User: The target is an LpdD-like chaperone-like domain-containing protein from Eubacteriales, possibly just one domain of it: MITLKKVVDQISIQCDVIPMGEDLTVLLYGGDLPHIGSTVLSIPRASLTGDGLSTTSSVLNCLGHKDDVLARLFAEKIAVRSNHTTVCICGIHVDGLSSDGIKAIYDGCLLLLDEVLTVIGNENLLFSSQK

The starting design is a 93-residue minibinder: NHHHQKPFQINPYGIDDLEIIFVKAVDKMYKNGGGEEDLREVIEEILDLMGFPATDKQFDILVKASVKDYEDGKTAKKIFEDFLKNMFVHELQ

Where do they meet?

Reply: A short binder strand pairs with the target strand at S57 to N61. The binder's first helix lies against target R45 to S54 and R72 to K77, while its fourth covers a hydrophobic patch around target L70, I102 and Y106. All structures and outcomes here are computed, with no experimental check. Each candidate is compared with the parent, the best design so far.

User: Binder E91 packs on target K66 near D68, and binder L92 on target I102. Do E91L and L92K leave predicted affinity intact?

Reply: Yes, it holds, and the parent stays. L91 hydrogen-bonds to target K66 through its backbone, and K92 rests on target K66 and V94. Neither original side chain seems essential.

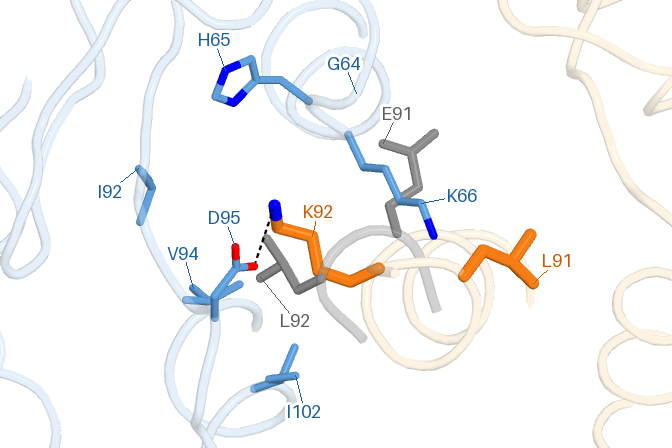
E91L and L92K near target K66, V94 and I102, with old side chains gray, new ones orange and target residues blue. Here and below, any dashes link polar atoms that lie close in one sampled model; only those that persist from model to model count as bonds in the text.

User: Binder F88 sits against target L70, I102, I105 and Y106. Suppose F88L were present. Would predicted binding be poorer?

Reply: Yes, poorer, so it is dropped. Leucine keeps the other partners but misses target I105, and probably fills this patch less fully than the aromatic ring.

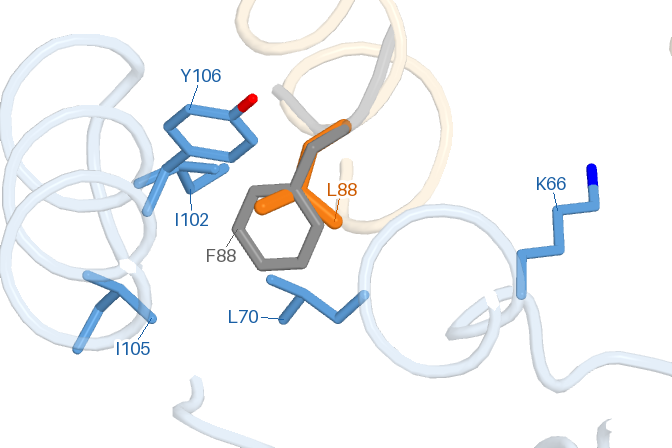
F88L among target L70, I102, I105 and Y106.

User: Would E91T, replacing the glutamate by target K66 and D68, be expected to bind less well than the parent?

Reply: No, about as well, and the parent stands. Threonine only grazes target K66, so that packing and the repulsion from D68 may be minor or may cancel.

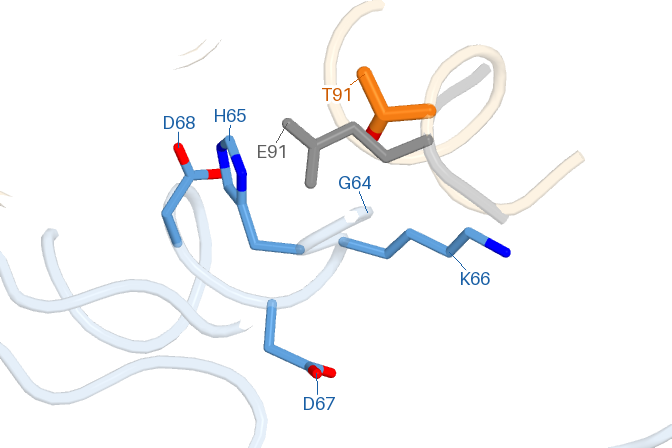
E91T beside target K66 and D68.

User: Binder Q9 pairs its backbone with target V59. Does Q9L, with E91D by target K66, preserve predicted affinity?

Reply: No, it drops, and both are discarded. L9 keeps the pairing, while D91 leaves target K66 but stays near the like-charged D68. That might hurt, though the replacements cannot be separated here.

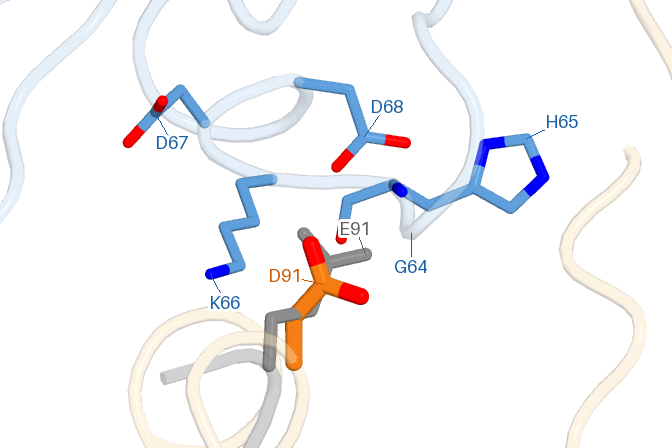
E91D near target K66 and D68.

User: Binder I20 leans on target T49. Suppose it became I20M. Would modelled binding weaken?

Reply: No, it is about as good, so the parent remains. Methionine also leans on T49, apparently offering nothing that isoleucine lacks.

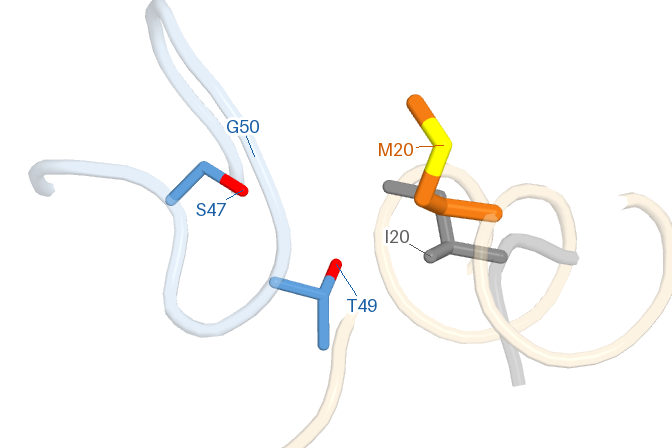
I20M next to target S47, T49 and G50.

User: Would I20N, at that same T49 contact, bind less well in the model?

Reply: No, better, and it becomes the parent. Asparagine keeps the packing and adds a hydrogen bond to target T49, while binder E19 gains a salt bridge with target K77. This hydroxyl-rich loop likely prefers a polar partner.

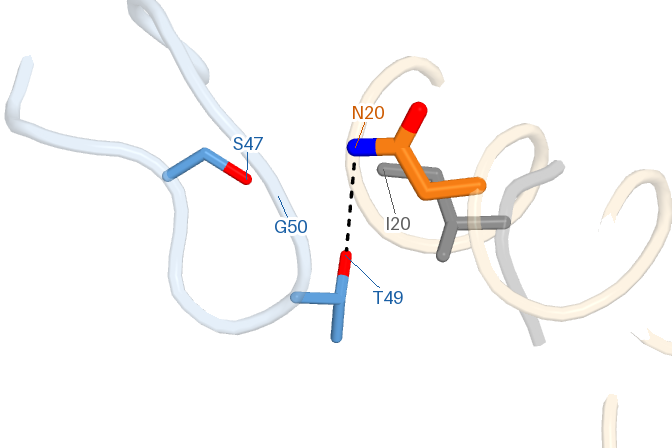
I20N next to target S47, T49 and G50.

User: Binder D17 forms a salt bridge with target R45 and hydrogen bonds with S47, L48, T49 and S54. Binder E91 touches target K66. Does predicted affinity survive D17E with E91D?

Reply: Yes, it is intact, though neither is adopted. E17 keeps its bonds to target R45, L48 and S54, and D91 forms a salt bridge with target K66. Retaining the acid at 17 may be enough.

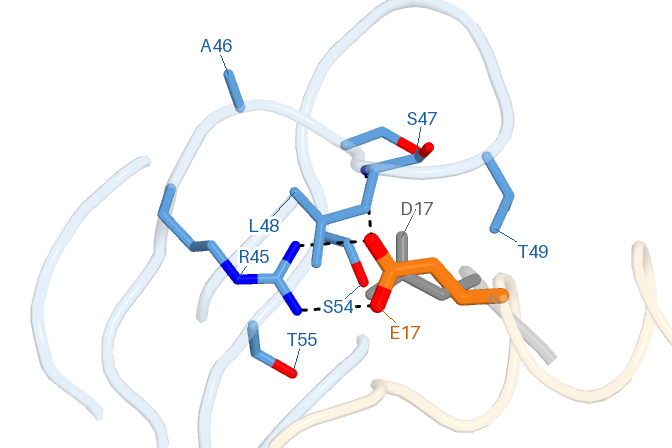
D17E with target R45, S47, L48, T49 and S54.

User: Binder K85 packs on target K103 and Y106 and pairs with D107. Binder L92 now touches target K66 and I102. Suppose K85L and L92Y were present. Would predicted binding suffer?

Reply: No, it is much the same, and the parent is kept. L85 retains the packing without the salt bridge, and Y92 touches only target K66. The lost contacts appear dispensable in this combination.

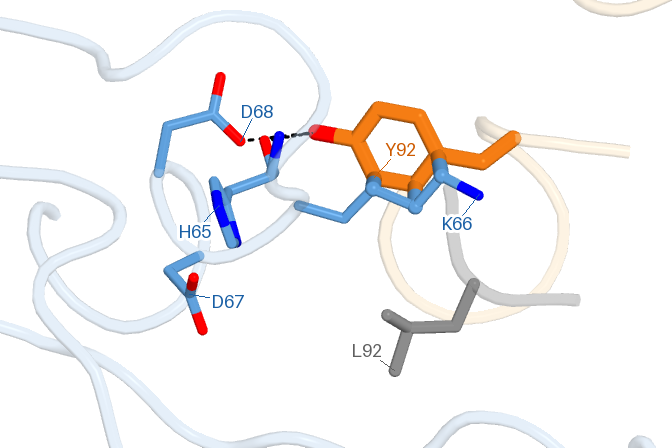
L92Y near target K66 and D68, with the old binder overlaid on the new pose.

User: Binder N11 pairs with target S57 and rests on R72. Would N11L, plus L92M by target K66 and I102, be predicted to bind less well?

Reply: No, better, and both carry forward. L11 adds packing on target V59, while M92 keeps leucine's partners. Covering that hydrophobic valine could help, but neither replacement is tested alone.

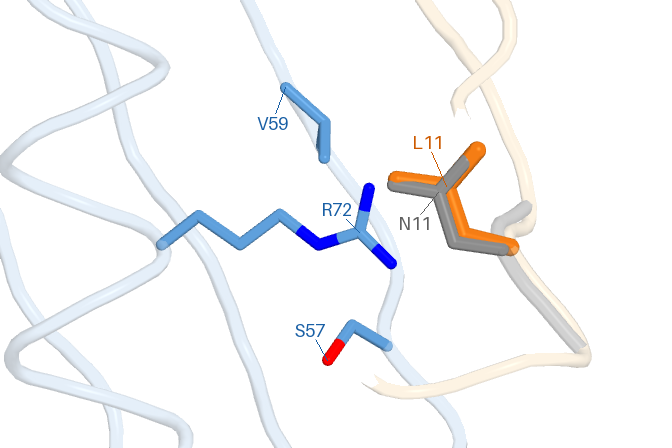
N11L with target S57, V59 and R72.

User: Binder D17 engages target R45 and the adjoining loop, and binder F88 now touches target V69, L70, I102 and Y106. Do D17L and F88N leave computed affinity intact?

Reply: No, it falls sharply, and the pair is rejected. L17 loses the whole polar network, merely brushing target L48 and T49. N88 loses target L70 and I102. A greasy group in a polar site and a polar group on a greasy one could both contribute.

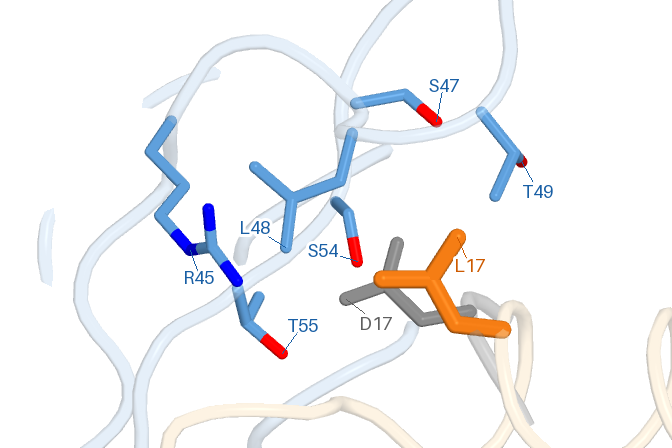
D17L with target R45, S47, L48, T49 and S54.

User: Binder E45 and H90 make no lasting target contact. Suppose E45K and H90V were present. Would the design be a poorer binder in the model?

Reply: No, a better one, and it is the new parent. Neither new residue steadily touches the target. Binder M50 gains a backbone hydrogen bond to target R72, and binder F88 reaches target I105. Any effect is presumably indirect, and the contacts do not establish its cause.

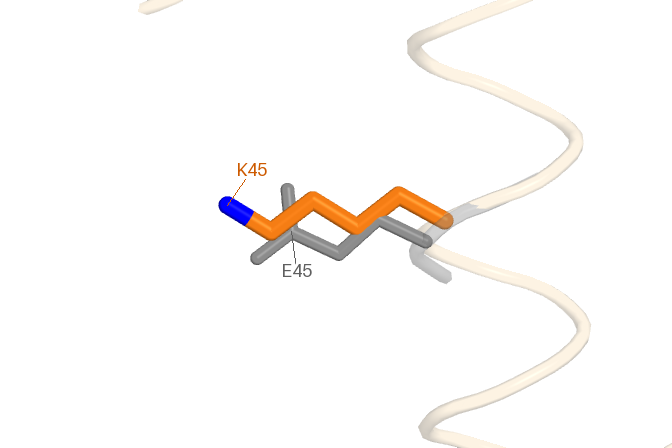
E45K on the binder, with no target residue close enough to draw.

User: Binder Q5 now packs on target N61 and L63 and hydrogen-bonds to the H65 backbone. Would Q5K be expected to bind less well?

Reply: No, about as well, so Q5 stays. Lysine keeps the H65 bond and trades that packing for a salt bridge with target D68, perhaps an even exchange.

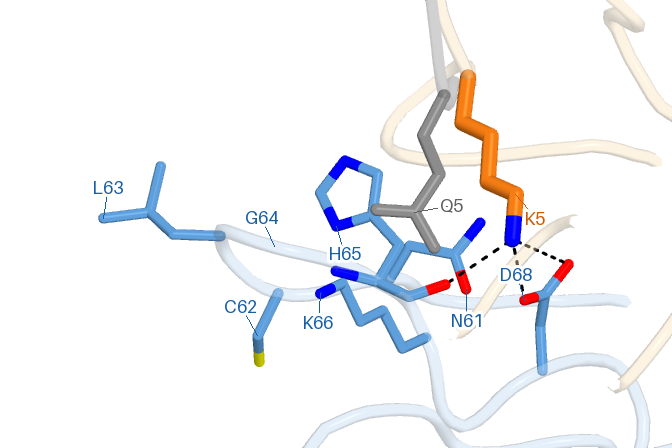
Q5K near target N61, L63, H65 and D68.

User: Binder D17 and K85 form salt bridges with target R45 and D107, respectively. Does predicted affinity hold with D17S and K85E?

Reply: No, it drops steeply, and neither is kept. S17 hydrogen-bonds to target T49 and S54 but loses R45, while E85 puts a like charge beside target D107. Since the K85L candidate tolerated losing its bridge, the missing acid at 17, the new repulsion or both are likelier causes.

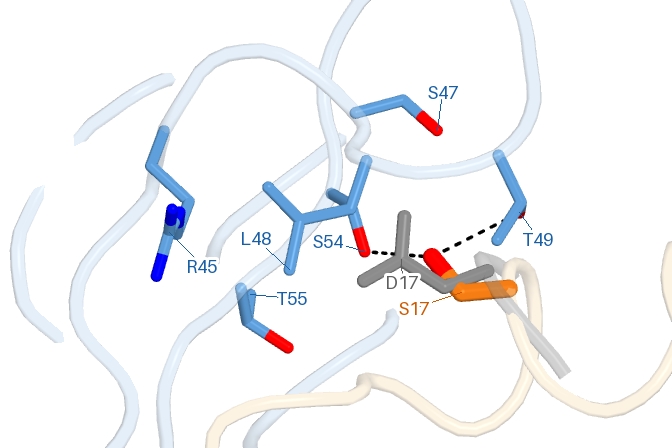
D17S with target R45, S47, T49 and S54.

User: Suppose Q5K, by target N61, L63 and H65, came with I79V, where the binder has no steady target contact. Would modelled binding be poorer?

Reply: No, about as good, leaving the parent in place. K5 again pairs with target D68, and V79 stays out of contact. The extra salt bridge seems to bring no net gain.

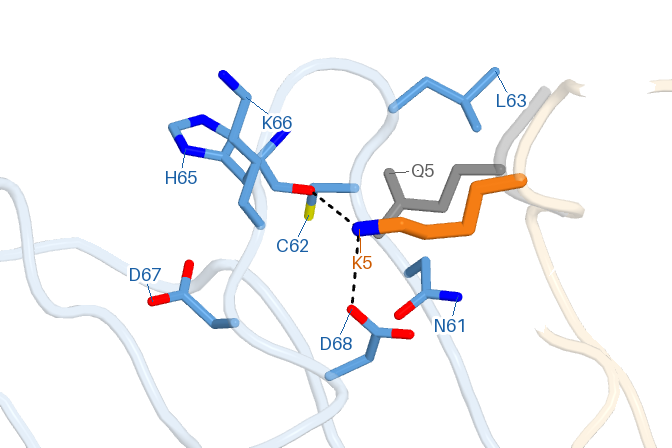
Q5K near target N61, H65 and D68.

User: Binder L11 packs on target S57, V59 and R72, and binder D17 pairs with target R45. Would L11I with D17E bind less well in the predictions?

Reply: No, about equally, and the parent is unchanged. I11 keeps the backbone pairing but packs only on target R72, so the V59 contact may be optional. E17 again holds target R45, suggesting that charge matters more than length.

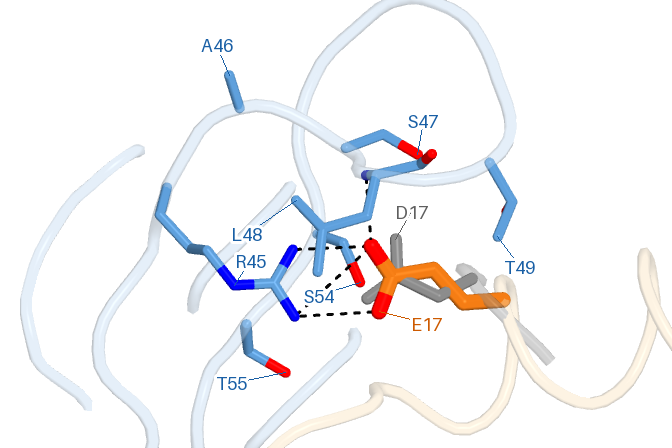
D17E with target R45, L48, T49 and S54.

User: Binder N20 now hydrogen-bonds to target S47 and T49, and binder F52 grazes target V69. Do N20G and F52I leave predicted affinity intact?

Reply: No, it drops, so both are set aside. G20 loses those bonds and hardly reaches target T49, while I52 skims target D68 and V69. Glycine may also loosen the helix, though F52I could share the cost.

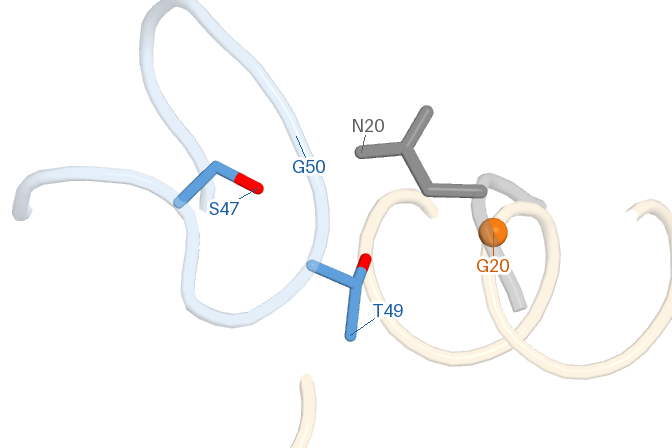
N20G beside target S47, T49 and G50.

User: Which design comes out best, and what does this target want?

Reply: The best carries N11L, I20N, E45K, H90V and L92M, and is predicted to bind far better than the start: NHHHQKPFQILPYGIDDLENIFVKAVDKMYKNGGGEEDLREVIEKILDLMGFPATDKQFDILVKASVKDYEDGKTAKKIFEDFLKNMFVVEMQ

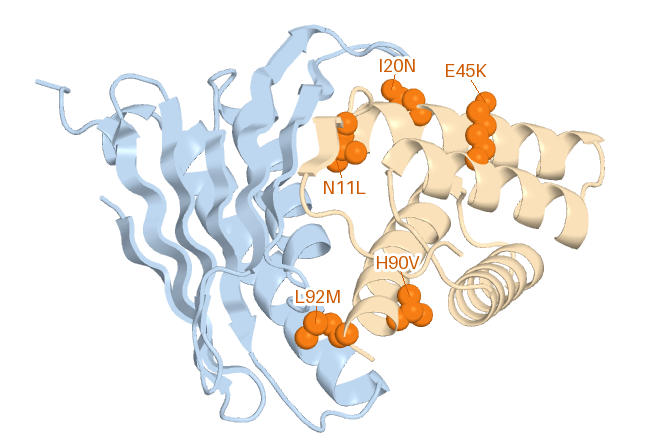
The final complex, with the target pale blue, the binder pale orange and side chains that differ from the start as orange spheres.

The predictions favor an acid at binder position 17 facing target R45, asparagine at 20 to hydrogen-bond with target S47 and T49, and phenylalanine at 88 on the patch around target L70, I102 and Y106. Between these sites, the binder's backbone pairs with target S57 to N61, where a hydrophobic side chain at 11 fits.

Binder positions 5, 91 and 92 seem permissive, while K45 and V90 are favored only as a pair. The predictions argue against shrinking F88 and, less certainly because other replacements came along, against removing the acid at 17, glycine at 20, Q9L, or an acid at 85 beside target D107.